# Editing a nanobody against ubiquitin-conjugating enzyme E2 W

Our starting design was a nanobody, a single antibody domain, with no settled way of sitting on its target, ubiquitin-conjugating enzyme E2 W. Every structure and outcome here was computed, and none was confirmed by experiment.

The target sequence: MCHLFQQGEKFELEFNFGPNYPLESPQVIFVGNNVPIHPHIYSNGHICLDVLYNHWSPVQTVASICLSLQSMLSSCTKKEPPPDNATYVKTARANPKHTAWAFHDDTV

The starting nanobody: QVQLVESGGGLVQPGGSLRLSCVASGFDVIFAAMNWFRQAPGKEREFVAGVYSLGGGTYYADSVKGRFTVSRDDAKNTVYLQMNSLKPEDTGVYYCKRPLPSEAGSLWGQGTQVTVSS

The predicted pose of the binder on its target:
């Protein structure tokens, strides 16, 4: 469990580790009734950040992930959800690792 | 509000170089994977190059490896495509893209024309 802060608000971050951690990434989501409003954070708590998914590296730690997410929250100049938030949340699976994140698309 | 704007295209001779810029607004490129695509007349858009978030590395289509370099300047919220040893087949409109799970929600710039011609 990790707590992150933005403009005096506190947010809860949950890590769920599988048997193949650290070779595979943990599930990392914002939980509770107070999910940040941010262009990289969906309202269901899922996080659009490639290092958590397709670009995971075993050198990442809970501390490094929390630092990156805290930096992401602190750098936000405009509080708004991702452009596809409504569509994403409507059909998203519970585990964001199952989302087809299109961080690299060579099939146009 | 959220947009991508490409610039730096132009006319160049074969073997020449160009540097394209993609300036992002409404989100921070350091936390996004960013892609470059191009489209020649009468053809489909094709992937050119990309960069992962947080300094996670770069990746390229086979046709541009060794000639093109993608980079970012996070302080300027800008992604660059350095194109060297340009060939006539590199001609097309170059687009910057922030991919999202919903393609309809993915961000595309309006593109910048690159023409490689004697």
């Amino acid at each position: 469990m990790c707590h992150l802060f933005q403009q005096g608000e506190k947010f809860e971050l949950e890590f769920n580790f599988g048997p193949n951690y650290p070779l595979e990434s943990p599930q990392v989501i914002f939980v509770g009734n107070n999910v940040p409003i941010h262009p990289h954070i969906y309202s269901n708590g899922h996080i659009c950040l490639d290092v958590l998914y397709n670009h995971w590296s075993p050198v990442q730690t809970v501390a490094s992930i929390c630092l990156s997410l805290q930096s992401m929250l602190s750098s936000c100049t405009k509080k708004e959800p991702p452009p596809d938030n409504a569509t994403y949340v409507k059909t998203a699976r519970a585990n964001p690792k199952h989302t087809a994140w299109a961080f690299h698309d060579d099939t146009v | 509000q959220v947009q991508l704007v490409e610039s730096g295209g132009g006319l160049v001779q074969p073997g020449g170089s160009l540097r394209l810029s993609c300036v992002a607004s409404g989100f921070d490129v350091i936390f996004a994977a960013m892609n470059w695509f191009r489209q020649a007349p009468g053809k489909e858009r094709e992937f050119v190059a990309g960069v992962y978030s947080l300094g996670g590395g770069t990746y390229y289509a086979d046709s541009v490896k060794g000639r093109f370099t993608v980079s970012r300047d996070d302080a300027k919220n800008t992604v660059y495509l350095q194109m060297n040893s340009l060939k006539p087949e590199d001609t097309g409109v170059y687009y910057c893209k922030r991919p999202l799970p919903s393609e309809a929600g993915s961000l595309w710039g309006q593109g910048t024309q690159v023409t490689v011609s004697s």

Residues are numbered sequentially along each chain, without an antibody numbering scheme. A script chose the edits, all in the binder's loops, CDR1 to CDR3. Each design was built on the best one so far, the incumbent, and compared with it.

## 1. F to V at position 31

We began in CDR1, with F to V at position 31. Taken alone, this variant was predicted to bind less tightly than the incumbent. Valine gave up a large aromatic surface, but neither design had a reliable pose, so no contact could explain the difference. F31 stayed.

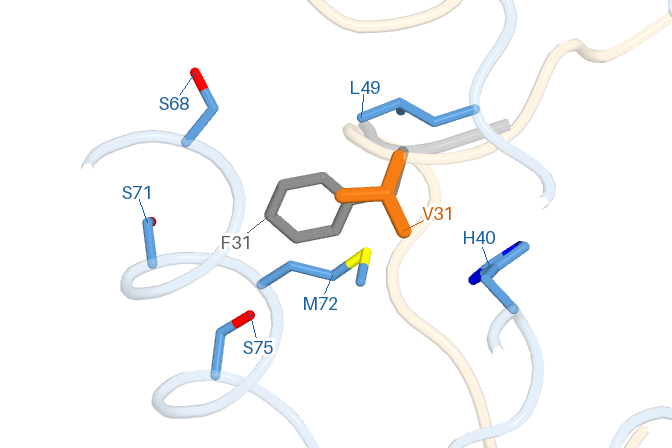
F to V at position 31 near target H40, L49, S71 and M72, with the old side chain gray, the new one orange and target residues blue. These views use one predicted model apiece and draw its polar contacts as dashes; the description keeps to bonds found in a majority of the models.

## 2. D to I at position 28

The variant with D to I at position 28 was predicted to gain a great deal of affinity. Now we had a pose to look at. I28 lay against target S75, on a helix, while its backbone hydrogen-bonded to target H40. Burying a charged aspartate is costly, so a nonpolar side chain probably let CDR1 settle here. This design became the incumbent.

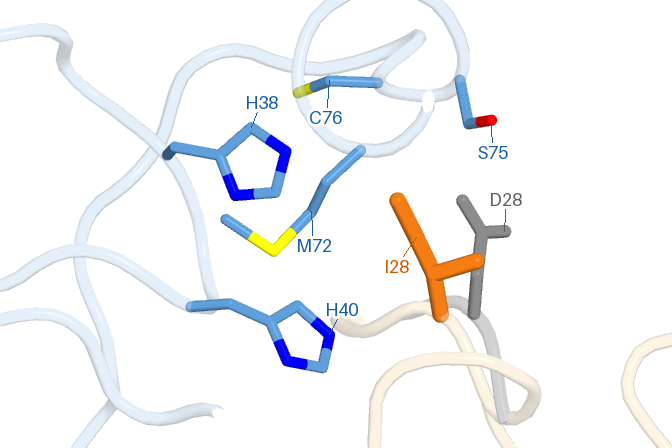
D to I at position 28, with target H40, M72 and S75.

## 3. L to T at position 100

Computed for L to T at position 100, in CDR3: much weaker binding. Leucine had rested on target P83 and D84, and with threonine the binder had no dependable placement. The shorter, more polar side chain presumably could not cover that loop. We kept L100.

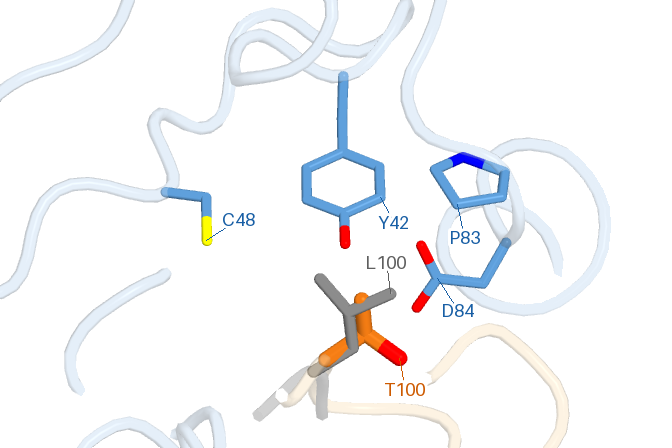
L to T at position 100, with target P83 and D84.

## 4. Y to Q at position 52 and Y to K at position 59

Taken together, these CDR2 edits, Y to Q at position 52 and Y to K at position 59, were predicted to loosen binding. Y52 had lain against target D50, H55 and H104, hydrogen-bonding to the last; Q52 touched and hydrogen-bonded to H55 alone. Y59 had met target H104 and the backbone of F103, whereas K59 formed a salt bridge with D106.

Elsewhere, binder S102 gained a backbone hydrogen bond to target D84, while binder F37 and G56 lost their holds on target V108 and H55. Losing aromatic surface may have outweighed the new polar contacts, but we could not divide the blame. Neither edit was kept.

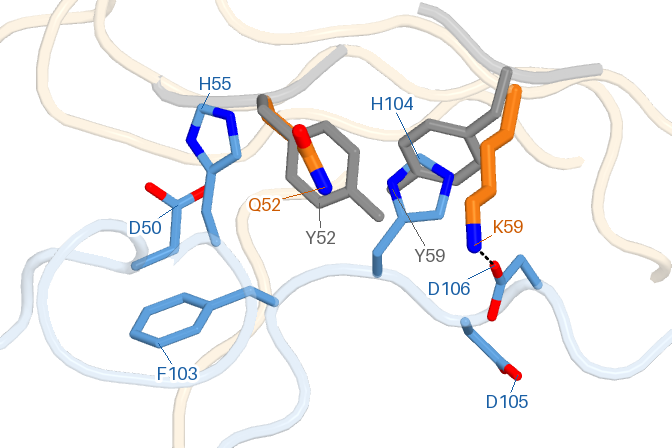
Y to Q at position 52 and Y to K at position 59, with target D50, H55, H104 and D106.

## 5. I to T at position 28

The variant with I to T at position 28 was predicted to lose much of its affinity. T28 only grazed target H40 and S75, without isoleucine's backbone hydrogen bond, and the neighbouring binder F27 came off H40. Binder S102 again reached target D84, to little avail. Threonine branches like isoleucine but is smaller and polar, so the site seemed to need nonpolar bulk as well as freedom from charge. I28 stayed.

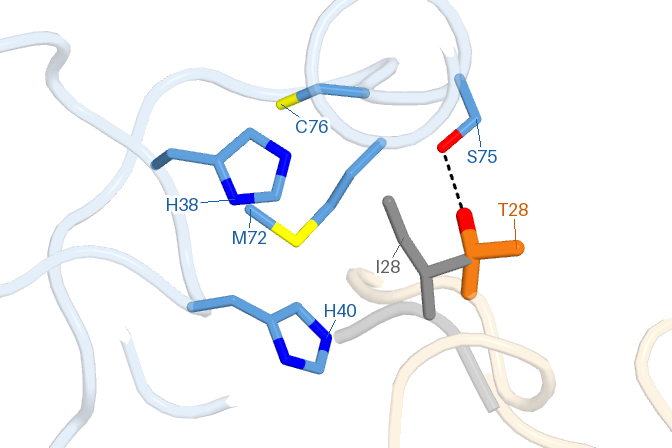
I to T at position 28, with target H40 and S75.

## 6. R to M at position 98

Computed for R to M at position 98, in CDR3: a large drop in affinity. Arginine had hydrogen-bonded to the backbone of target P39. Methionine is also long, but its side chain cannot donate that bond, which may be why the pose became uncertain. We kept R98.

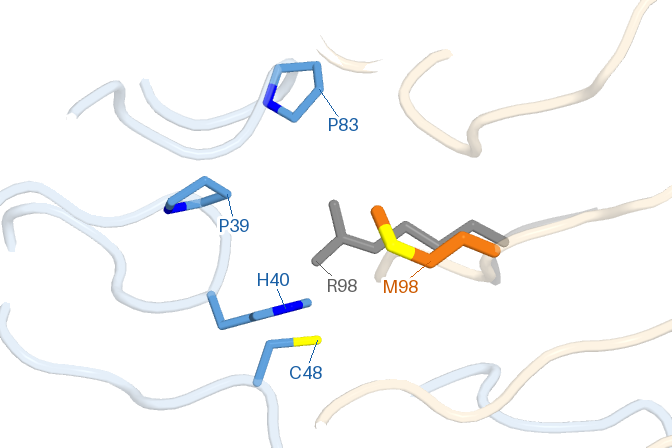
R to M at position 98, with target P39 and H40.

## 7. I to T at position 28 and Y to Q at position 52

With I to T at position 28 and Y to Q at position 52, the nanobody was expected to bind far less tightly than the incumbent. The edits removed isoleucine from target H40 and S75 and tyrosine from D50, H55 and H104, and no clear pose remained. T28 had been very costly by itself, so this told us little about Q52. Both were dropped.

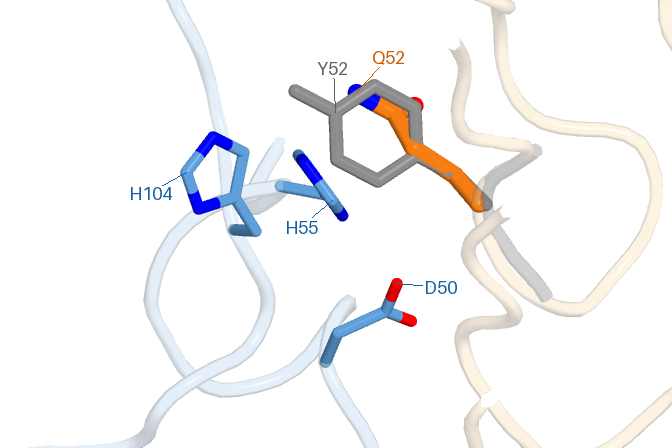
Y to Q at position 52, with target D50, H55 and H104.

## 8. L to G at position 100

The variant with L to G at position 100 was predicted to lose affinity heavily. Glycine left no side chain to cover target P83 and D84, and the binder again lacked a settled position. Extra loop flexibility may have contributed, but what glycine and threonine shared was the loss of leucine's nonpolar reach. L100 stayed.

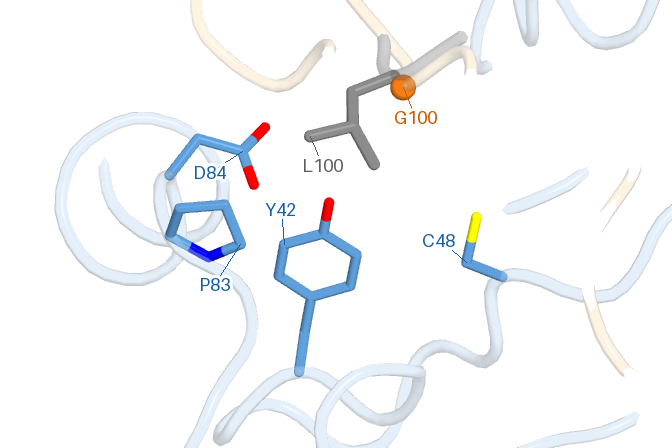
L to G at position 100, with target P83 and D84.

## 9. Y to R at position 59

Computed for Y to R at position 59: essentially unaltered binding. Arginine still leaned on target H104 but lost tyrosine's hydrogen bond to the F103 backbone, while binder S102 picked up its backbone bond to target D84. Notice that R59 made no salt bridge, despite the aspartates nearby. The position seemed tolerant, and the incumbent kept Y59.

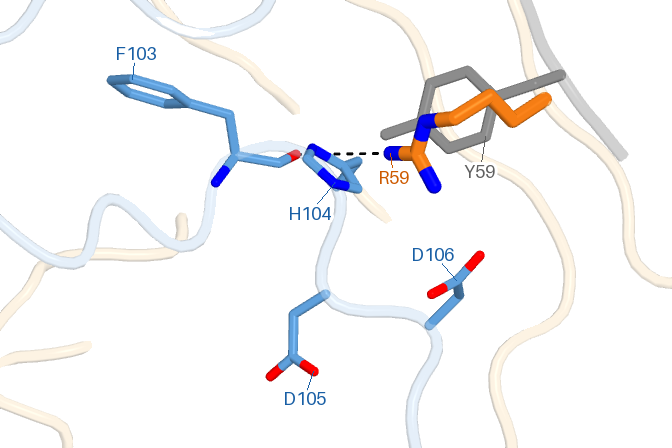
Y to R at position 59, with target F103, H104, D105 and D106.

## 10. G to D at position 56 and A to L at position 104

Taken together, G to D at position 56 and A to L at position 104 were predicted to weaken binding. In CDR2, the G56 backbone had hydrogen-bonded to target H55, while D56 made no lasting contact. In CDR3, neither alanine nor leucine engaged the target. Binder F37 also left target V108. The contacts pointed toward position 56, though this pair could not establish that. Neither edit was kept.

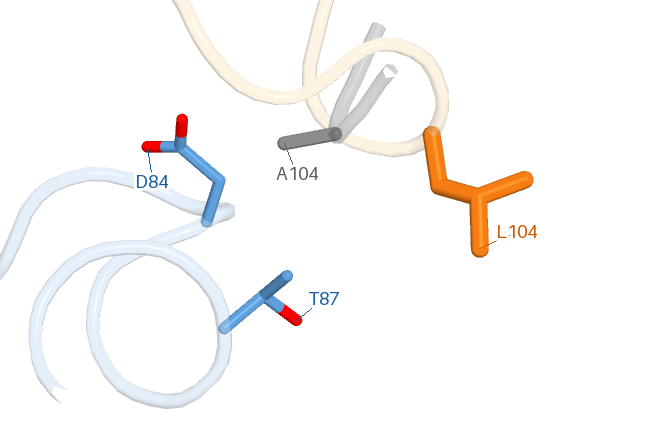
A to L at position 104, with target D84 and T87.

## 11. F to Q at position 27

The variant with F to Q at position 27, in CDR1, was predicted to suffer a large loss of affinity. The phenylalanine ring had rested against target H40, and with glutamine the pose was no longer trustworthy. A flexible, polar amide was probably a poor substitute for a flat ring beside that histidine. We kept F27.

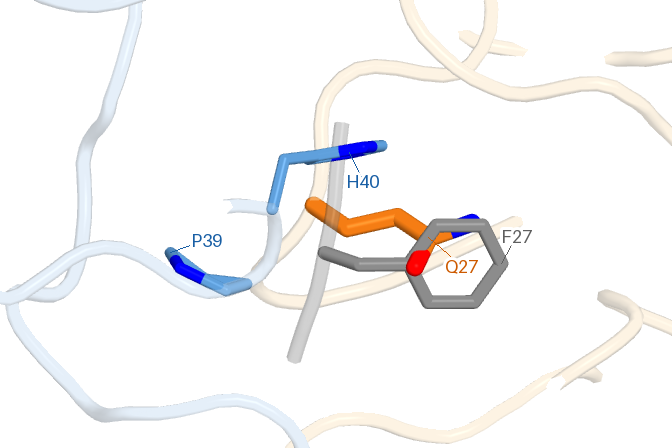
F to Q at position 27, with target P39 and H40.

## 12. S to K at position 102

Computed for S to K at position 102, in CDR3: about the same affinity. Serine had no stable contact in the incumbent, whereas K102 touched target A102 and made a backbone-to-backbone hydrogen bond with target A100. Binder F37 and K97 also reached target T107, but binder L100 slipped off P83. Gains and losses apparently cancelled, and S102 stayed.

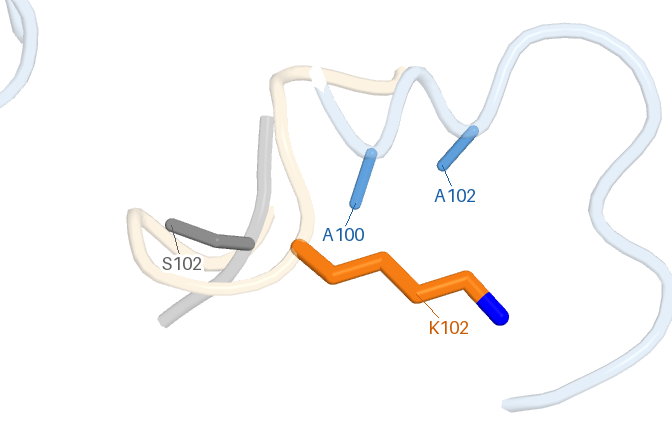
S to K at position 102, with target A100 and A102.

## 13. P to M at position 101

Taken alone, the variant with P to M at position 101 was predicted to bind more tightly than the incumbent. This CDR3 proline had touched target Y88, T99 and W101. Methionine kept Y88 and W101, reached Y42, C48, Y53 and P96, and made a backbone hydrogen bond to Y42. A long, flexible, nonpolar side chain plausibly suited this aromatic pocket, and replacing proline also freed a backbone NH.

Around it, binder S102 hydrogen-bonded to target D84 through both backbone and side chain, and binder A33 met target D50. Binder F37, Y52 and L54 lost contact with target V108, D50 and L49, respectively. This design became the incumbent.

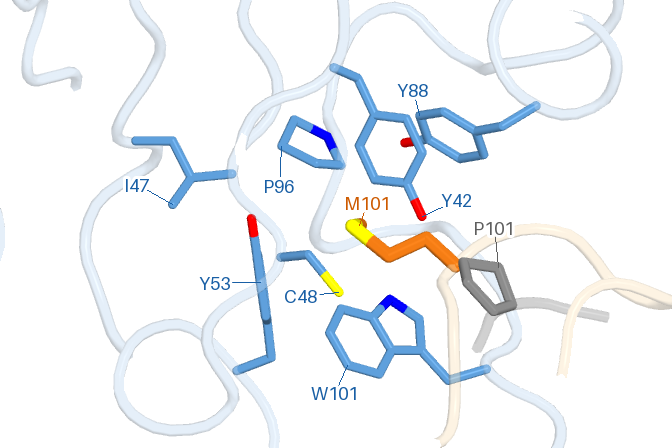
P to M at position 101, with target Y42, C48, Y53, Y88 and W101.

## 14. Y to K at position 52 and R to P at position 98

The variant with Y to K at position 52 and R to P at position 98 was predicted to lose a great deal of affinity. In the incumbent, Y52 lay on target H55, and R98 hydrogen-bonded to target H40 and the P39 backbone. The variant could not be placed reliably. Proline, like methionine earlier, could not supply arginine's bonds, but the lost ring might also have mattered. Both edits were dropped.

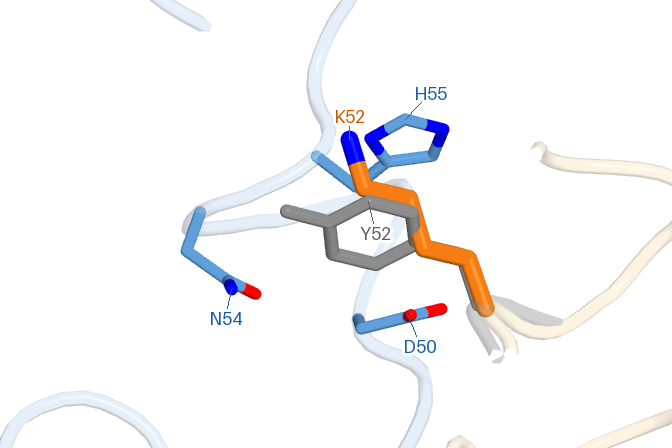
Y to K at position 52, laid onto the earlier design's pose, with target D50, N54 and H55.

## 15. Y to D at position 52

Computed for Y to D at position 52: far weaker binding. Here we finally saw this position changed alone, and without the ring against target H55, no firm pose emerged. Repulsion from target D50 may have added to the cost, but the missing ring was common to the glutamine, lysine and aspartate designs. Y52 stayed.

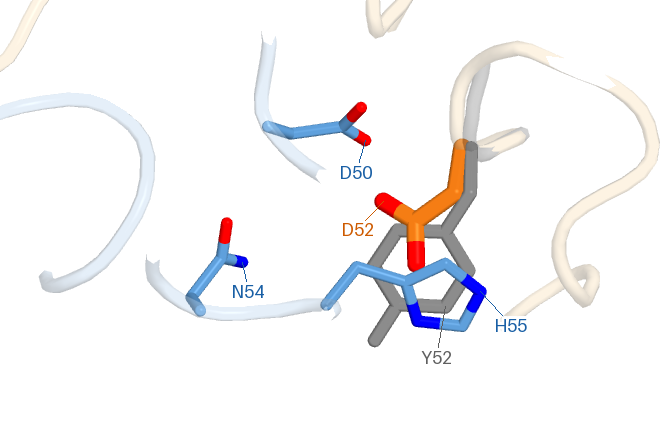
Y to D at position 52, laid onto the earlier design's pose, with target D50, N54 and H55.

## 16. G to D at position 56

Taken alone, the variant with G to D at position 56 was expected to bind much less tightly than the incumbent. Aspartate touched target H55 and hydrogen-bonded to it, so a simple gain of contact would have misled us. As in design 10, however, glycine's backbone bond to H55 disappeared. Perhaps the loop needed a backbone shape that glycine adopts most easily. We kept G56.

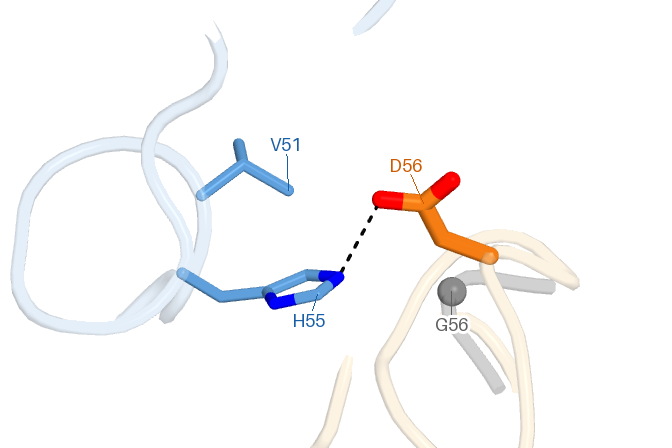
G to D at position 56, with target V51 and H55.

## 17. I to R at position 30 and Y to K at position 59

The variant with I to R at position 30 and Y to K at position 59 was predicted to gain affinity. In CDR1, neither I30 nor R30 held a steady contact. Y59 had by now lost its contacts too, whereas K59 formed salt bridges with target D105 and D106. Binder F31 stopped packing against target H40. The charge pairing offered a plausible explanation, but neither edit was tested alone, and lysine had also appeared in the unsuccessful design 4. Both edits were carried forward.

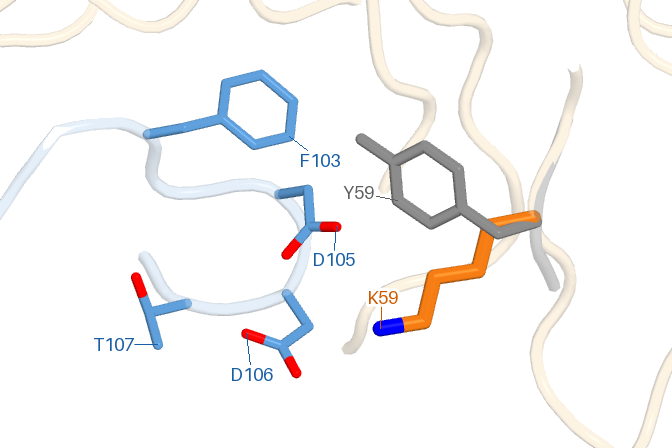
Y to K at position 59, with target D105 and D106.

## What the predictions favored

Design 17 was the overall best, with a confidently modelled interface and far tighter predicted binding than the start. It carried D to I at position 28, I to R at position 30, Y to K at position 59 and P to M at position 101.

The final nanobody: QVQLVESGGGLVQPGGSLRLSCVASGFIVRFAAMNWFRQAPGKEREFVAGVYSLGGGTKYADSVKGRFTVSRDDAKNTVYLQMNSLKPEDTGVYYCKRPLMSEAGSLWGQGTQVTVSS

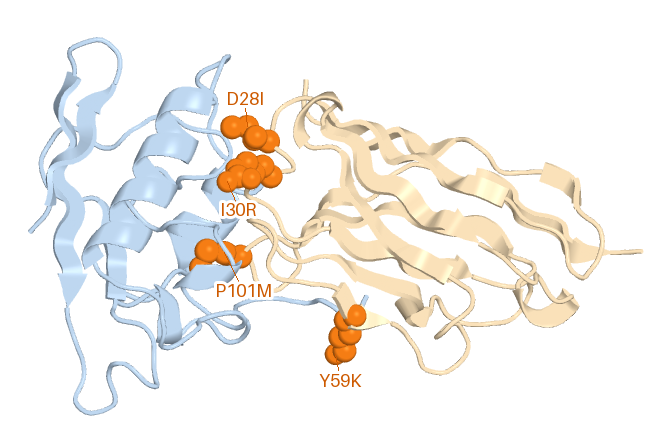
The whole final complex, with the target pale blue, the binder pale orange and side chains that differ from the start as orange spheres.

So what did this target want? In CDR1, the predictions favored nonpolar bulk: F27 against target H40, I28 against S75, and F31 against L49, S71 and M72. In CDR3, they favored R98 as a hydrogen-bond donor to target P39 and H40, L100 over P83 and D84, and a long nonpolar M101 among Y42, C48, Y53 and Y88.

In CDR2, they favored an aromatic ring at 52 and glycine at 56, both beside target H55. Lysine at 59 complemented the target's acidic tail, which binder framework residues F37, R45, F47 and W108 also touched, though its benefit was seen only alongside R30. Position 102 tolerated serine or lysine.

The predictions argued against small or polar replacements at 27, 28 and 100, against removing the donor at 98, and against aspartate at 28, 52 or 56. Above all, they favored preserving the nonpolar anchors and backbone hydrogen bonds, whose loss a new polar contact seldom made up for.